Side-chain swaps in an antibody Fv against a Bacteroidota HMA domain protein

The target is an HMA domain-containing protein from Bacteroidota: MIEVFRTNIDTVKEAAVMAGKLAEKLPGSRINFDLEDCDRVLRVEAAFVCPEEVRGLLLASGYHCERLD

The starting antibody Fv is: VH: QVQLKESGPGLVAPSQSLSITCTVSGLSLTKKSMNWVRQPPGKGLEWLGMIKSNGRARYNSTLKSRLSISKDNSKSQIFLKMNSLQTIDDARYYCVRLANTEEDDDYWGQGTLVTVSA VL: QAVVTQESALTTSPGETVTLTCRSSTGAITPFHVYNWVQEKPDHLFTGLIGASNNRLPGVPARFSGSLIGDKAALTITGAQTEDEAIYFCALGISSQYVFGGGTKLTVL

Backbone model:
Amino acid sequence: MIEVFRTNIDTVKEAAVMAGKLAEKLPGSRINFDLEDCDRVLRVEAAFVCPEEVRGLLLASGYHCERLD
Amino acid sequence: QVQLKESGPGLVAPSQSLSITCTVSGLSLTKKSMNWVRQPPGKGLEWLGMIKSNGRARYNSTLKSRLSISKDNSKSQIFLKMNSLQTIDDARYYCVRLANTEEDDDYWGQGTLVTVSA
Amino acid sequence: QAVVTQESALTTSPGETVTLTCRSSTGAITPFHVYNWVQEKPDHLFTGLIGASNNRLPGVPARFSGSLIGDKAALTITGAQTEDEAIYFCALGISSQYVFGGGTKLTVL
């Protein structure tokens, strides 16, 4: 299962920190940011992905995301 | 220290194809995305597309059917190909690095003038 | 296709504060959007001012700042100088594409 989000994360350093937090809270997931995309894309790949949980984890760190279709 | 230099044909006959090469120095194409932008004479800027560090391209949706962007990492070159040129495609064409993270900077080439004429 | 709209022309005086705006036809510009500001001077001299939303680029004078004001992206010049007479373009990242505005001609008298 792959879920894709636009985000407001605009630094490589913050994306790396946030990827680490997501991997820790979502064990068994693959986390990837593409900041070369102007939508600042977050991709989450796992057996199950809850978009509401991903949104909450970003918000707890002061970031926003919106699921992309 | 970053330099972007466009090289194009100057004149193109109507309905023919345009090919422009951007030679990049001081910047690694395996790590940085690059953009193509044009400016018709006396008019504003139009984004044509970009190529990501991994080689994936994105295009201006209104021009996508006529555009192809590719690169050769070993030669540090980026290529723009545009088909079916008409006089509306008269412009100065630029190879551009646009900042997309706060660690980035912008870089503009000098641009190359393309005129569509018989 | 999104249309990005800027004031066509603005006039200011040395020492004054002026704000240029950038509006999207697709709706409000939000923190999800990437926006850039670029200055054009004769002869086709382009200088990036603001990149990756509100970040002032290296070497850009501190009088230039980017912000969101209401539903628009804005470029503010605090204490305009005669050398700031130029054309200013915004570019918005929308649906994995950049869209440039039509440009604002700033006159400093």

The site centers on an acidic stretch of the target, from Asp34 to Asp39, where the VH and VL loops meet. VH also reaches Asp10 through Val12, while VL lies against Arg6, Thr7, Arg40, His64 and Cys65. Binder residues always carry VH or VL here, and the rest belong to the target. Numbering is sequential along each chain.

Every structure and binding outcome below is a prediction, and nothing has been measured. Each mutant is built on the current lead, the best design so far, and compared with it.

1. What does VH K31R + VH S53A + VL N55W do? Predicted binding is about the same, so the starting design stays the lead. VH Ala53 gives up the serine's hydrogen bonds to Glu36, but VH Ser33 and VH Arg97 engage that glutamate instead, which may compensate. VH Arg31 only grazes Glu36, as the lysine did, and VL Trp55 finds no lasting partner.

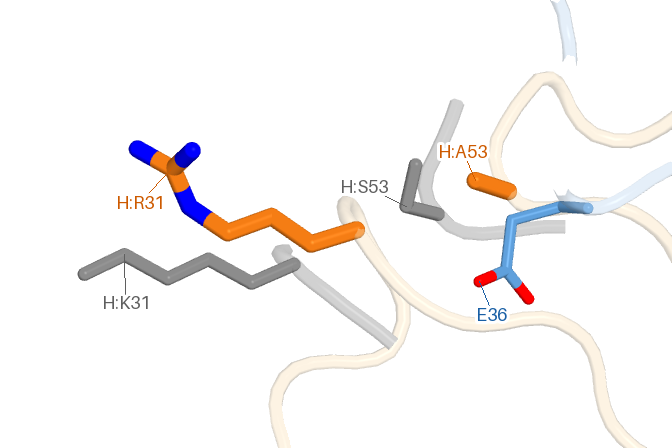
VH S53A and VH K31R near Glu36, with old side chains in gray, new ones in orange and target residues in blue. In every panel, a dashed line is a polar contact in that particular model; the description keeps to bonds found in a majority of the models.

2. How does VL I94Y + VL S96F fare? Predicted binding is much stronger, and this becomes the current lead. VL Ile94 hardly reached Cys38, whereas the tyrosine lies against Arg6 and hydrogen-bonds to it. VL Phe96 trades the serine's hydrogen bond to Asp37 for packing against Asp37, Asp39, Val41 and Leu68. VH Arg58 also gains a salt bridge to Asp37. The rings plausibly cover surface that smaller residues left open, though this mutant cannot divide the credit.

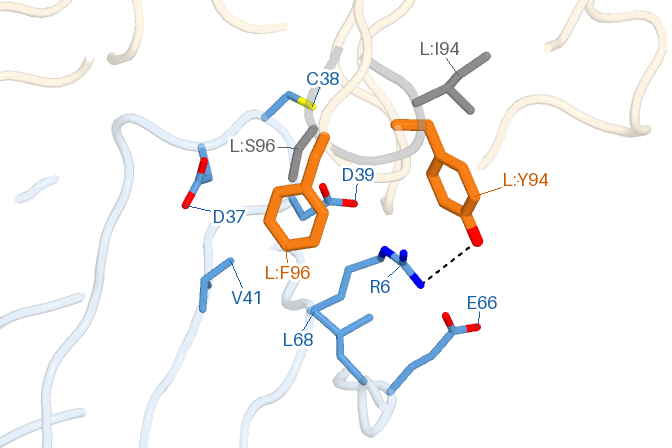
VL S96F and VL I94Y with Arg6, Asp37, Asp39, Val41 and Leu68.

3. What about VL P31T alone? It is expected to enhance affinity and is carried forward. The backbone hydrogen bond from this CDR-L1 position to Arg40 survives, and the threonine adds packing and a hydrogen bond with Asn8. Proline has no polar side-chain group to offer an asparagine, which probably explains the gain. Across the interface, VH Asn100 picks up hydrogen bonds to the backbone of Leu35 and Glu36.

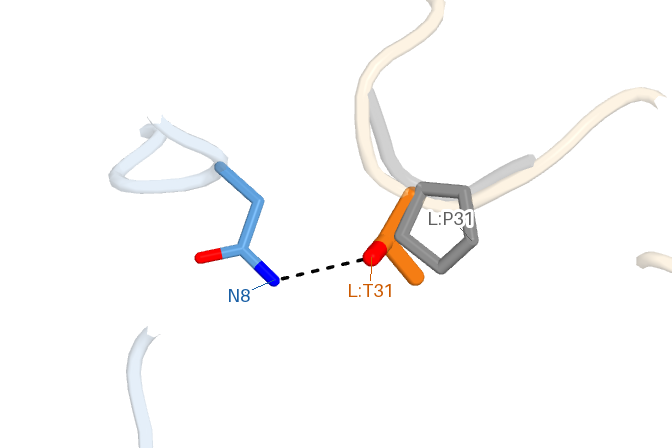
VL P31T beside Asn8.

4. What happens with VL Y94D + VL S95K? Predicted binding is far weaker, and both swaps are dropped. VL Asp94 forms a salt bridge with Arg6, but it loses the tyrosine's packing and puts negative charge near Asp39. VL Lys95 simply keeps the serine's backbone hydrogen bond to Asp39. A salt bridge seems a poor trade for the ring when another acid sits so close, although the lysine may share the blame.

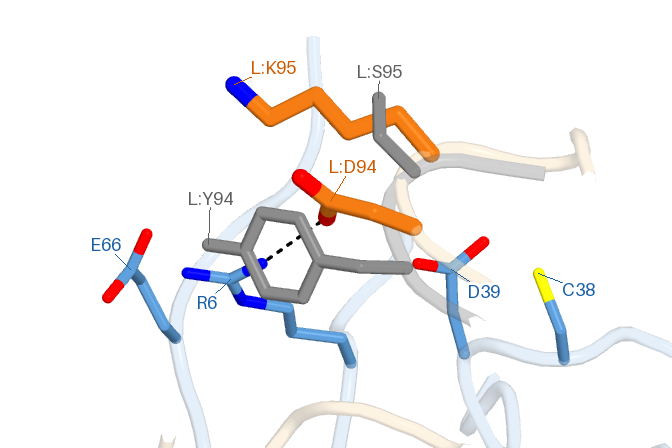
VL Y94D and VL S95K with Arg6, Cys38, Asp39 and Glu66.

5. What does reverting with VL F96S do? Predicted binding hardly moves, and the lead keeps its phenylalanine. The serine retains the backbone hydrogen bond to Asp39 but loses the packing against Asp37, Val41 and Leu68, and the VH Arg58 salt bridge goes too. The ring therefore looks dispensable in this setting, which hints that VL Tyr94 supplied more of the gain in mutant 2.

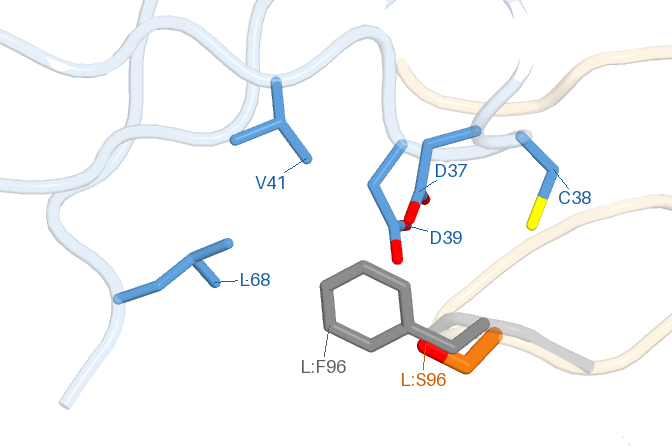
VL F96S with Asp37, Asp39, Val41 and Leu68.

6. How does VL F32Y + VL Y94R compare? It is expected to reduce affinity sharply, so the lead stands. VL Phe32 spread across Arg6, Thr7 and His64 through Glu66, while the tyrosine rests only on Asn8 and His64. VL Arg94 loses the hold on Arg6 and merely brushes Cys38 and Asp39. The extra hydroxyl may fit badly, and one arginine is an unlikely partner for another, but either swap could dominate.

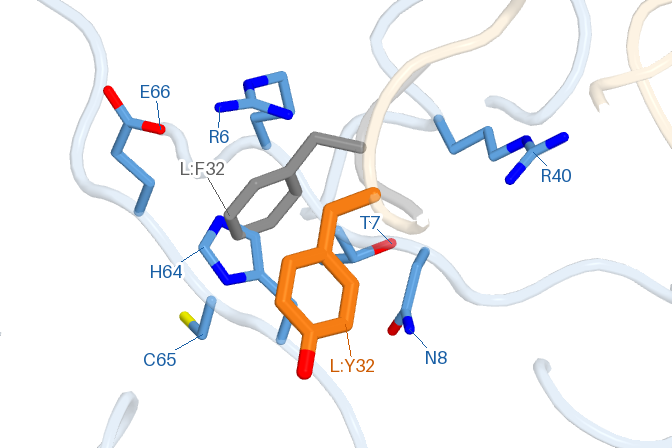
VL F32Y with Arg6, Thr7, Asn8, His64, Cys65 and Glu66.

7. And VH K52Y + VH E102N? Predicted binding is much weaker, and neither swap is kept. VH Tyr52 can pack and hydrogen-bond at Asp37, but it cannot replace the lysine's salt bridges to Asp34 and Asp37. VH Asn102 removes a like-charge pairing with Asp10, yet also loses the packing and backbone hydrogen bond there. Taking a positive charge away from the acidic stretch is a likely cost, though it is not tested alone.

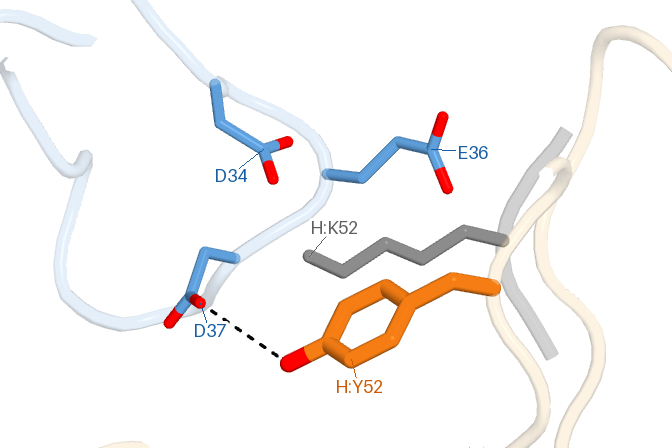
VH K52Y with Asp34, Glu36 and Asp37.

8. What comes of VH R58Y + VL Y98F? Predicted binding turns out far weaker, leaving the lead unchanged. VH Tyr58 has no stable contact where the arginine paired with Asp37, while VL Phe98 sits on Cys38 as the tyrosine did. The missing charge is the obvious suspect. However, mutant 5 loses the same salt bridge without penalty, so the contacts do not fully explain the drop.

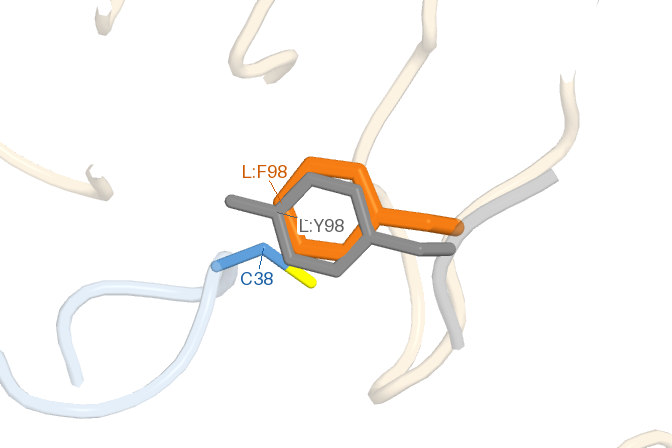
VL Y98F beside Cys38.

9. What is the effect of VL F32L by itself? Predicted affinity is essentially unchanged, and the lead stays. Leucine covers nearly the same patch as phenylalanine, adding Asn8 and letting go of Cys65. VL Tyr94 gains a hydrogen bond to Glu66, while VH Asn100 loses its grip on Leu35, Glu36 and Cys38. This patch appears to accept a sizable hydrophobic side chain without needing a ring.

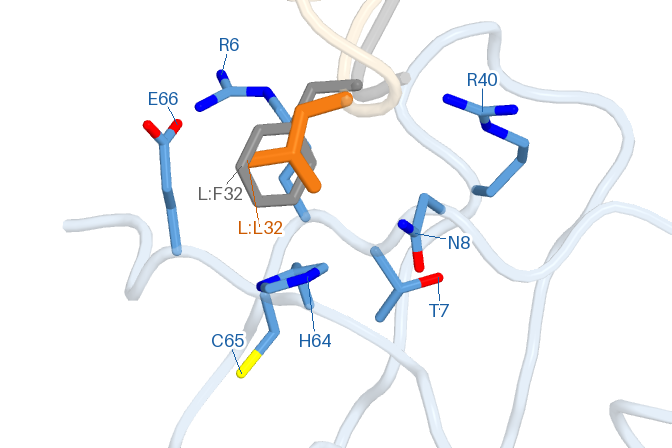
VL F32L with Arg6, Thr7, Asn8, His64, Cys65 and Glu66.

10. Where does VH M50F + VH R58Y + VL Y98I land? It is expected to reduce affinity greatly and is set aside. VH Phe50 reaches Asp37, whereas the methionine only skimmed Glu36. But VH Tyr58 again forfeits the salt bridge to Asp37, and VL Ile98 comes away from Cys38. The new ring does not seem to make up for those losses.

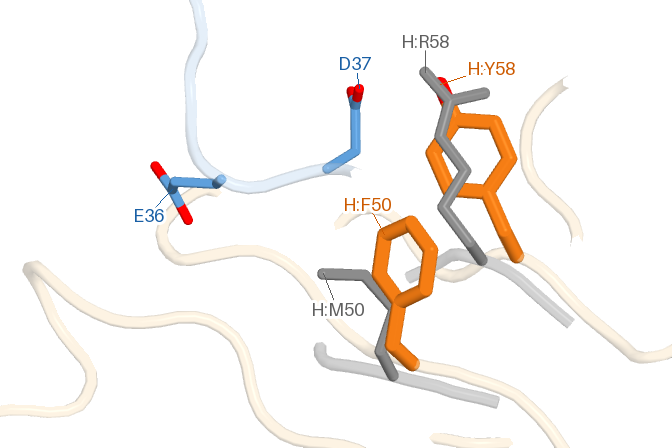
VH M50F and VH R58Y near Glu36 and Asp37.

11. What does VH E102K + VH E103D + VL F32L give? Predicted binding is stronger, making this the current lead. In CDR-H3, VH Lys102 turns the like-charge pairing with Asp10 into a salt bridge and keeps the backbone hydrogen bond. VH Asp103 still holds Thr11 and Val12, though it no longer reaches the Lys13 backbone. VL Leu32 covers the phenylalanine's patch plus Asn8. Since leucine alone made little difference, the VH pair probably drives the gain, most plausibly through the charge reversal.

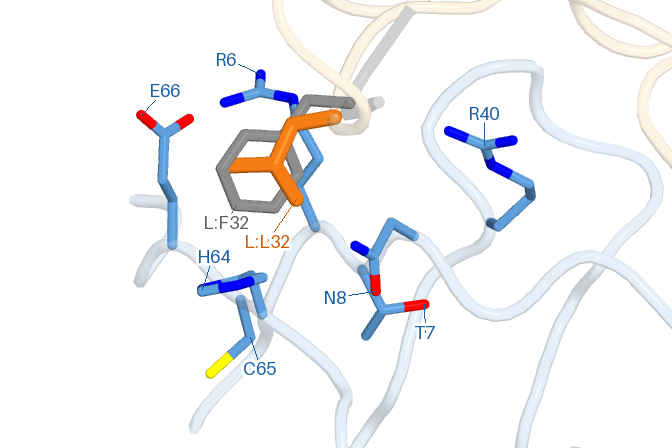
VL F32L with Arg6, Thr7, Asn8, Arg40 and His64 through Glu66.

12. How about VH R58N + VL L32E? Predicted binding becomes much weaker, so both swaps are discarded. The short, neutral VH Asn58 scarcely reaches Asp37. VL Glu32 hydrogen-bonds to His64, but abandons the rest of the leucine's patch and brings its charge close to Glu66. Both changes look ill suited to their acidic neighbors, and their costs cannot be separated.

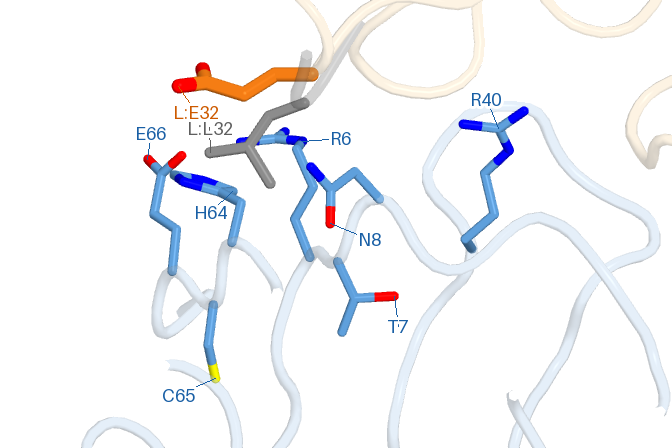
VL L32E with Arg6, Thr7, Asn8, His64, Cys65 and Glu66.

13. What follows from VL S95A + VL F96D + VL Y98G? The combination is expected to reduce affinity, and the lead is retained. VL Ala95 and VL Asp96 preserve the backbone hydrogen bonds to Asp39. However, the new aspartate sits near Asp37 and Asp39, and VL Gly98 leaves Cys38 behind. Serine was tolerated at VL 96, so repulsion or the missing VL Tyr98 is a likelier cause than loss of the phenylalanine.

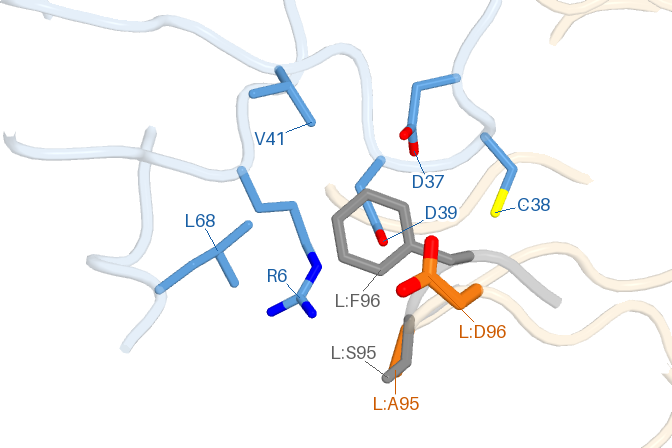
VL F96D and VL S95A with Asp37, Asp39, Val41 and Leu68.

14. How does VH S33L + VL G93R + VL S95R perform? Predicted binding is far weaker, and nothing is carried forward. VH Leu33 adds a backbone hydrogen bond to Glu36, and VL Arg93 reaches Cys38 and the Glu36 backbone. But VL Arg95 loses the backbone hydrogen bond to Asp39, and both VH Lys52 and VH Arg58 lose their salt bridges to Asp37. The added bulk may push the acidic stretch out of position.

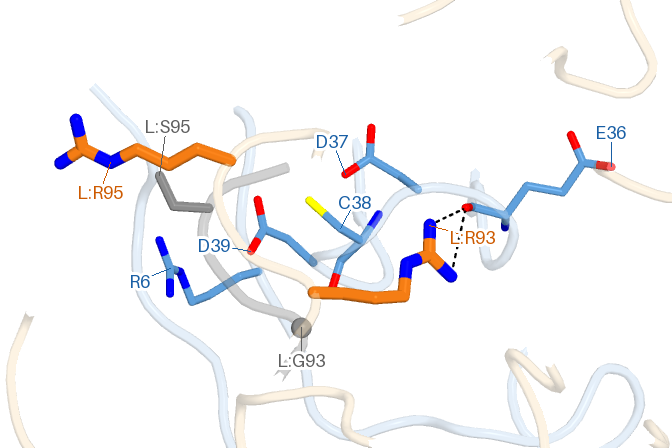
VL G93R and VL S95R with Arg6 and Glu36 through Asp39.

15. What does VL L32V do? Predicted binding is weaker, so leucine stays. Valine touches only His64, giving up Arg6 through Asn8, Cys65 and Glu66. The hydrogen bonds from VL His33 to Arg40 and from VL Tyr94 to Glu66 also disappear. Valine is hydrophobic too, but apparently too short to span this patch.

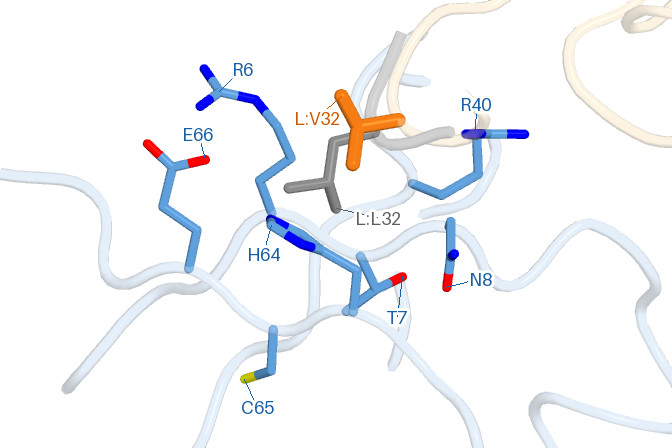
VL L32V with Arg6, Thr7, Asn8, His64, Cys65 and Glu66.

The best design overall is mutant 11, which carries VH E102K + VH E103D + VL P31T + VL F32L + VL I94Y + VL S96F. Its interface is modelled with confidence, and its predicted binding is much stronger than that of the starting design.

Its sequence is: VH: QVQLKESGPGLVAPSQSLSITCTVSGLSLTKKSMNWVRQPPGKGLEWLGMIKSNGRARYNSTLKSRLSISKDNSKSQIFLKMNSLQTIDDARYYCVRLANTKDDDDYWGQGTLVTVSA VL: QAVVTQESALTTSPGETVTLTCRSSTGAITTLHVYNWVQEKPDHLFTGLIGASNNRLPGVPARFSGSLIGDKAALTITGAQTEDEAIYFCALGYSFQYVFGGGTKLTVL

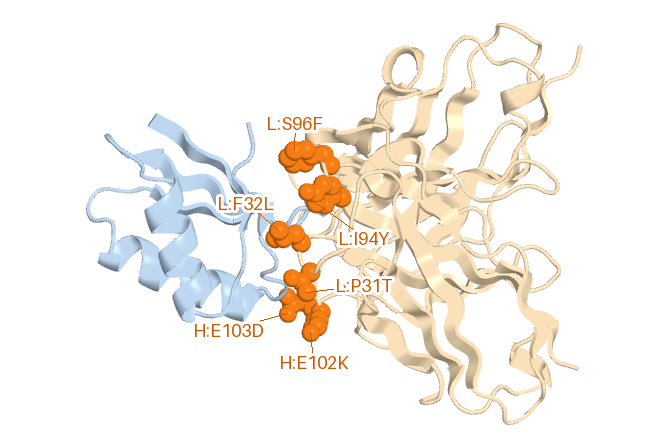
The final complex, with the target in pale blue, the binder in pale orange and side chains that differ from the start as orange spheres.

So what does this target want? The predictions favor positive charges placed to meet its aspartates: VH Lys52 at Asp34 and Asp37, VH Arg58 at Asp37, and VH Lys102 at Asp10. The evidence for each comes from combined swaps. On the VL side, they favor threonine at 31 for Asn8, leucine or phenylalanine at 32 to span the patch from Arg6 to Glu66, and tyrosine at 94 against Arg6. VL Tyr98 on Cys38 looks worth keeping, while VL 96 accepts phenylalanine or serine.

The predictions disfavor shortening VL 32 to valine. With less certainty, they argue against tyrosine there, acids at VL 32, 94 or 96, and long basic side chains at VL 93 through 95. Even beside an acidic stretch, a positive charge seems to help only where it fits and has a partner within reach.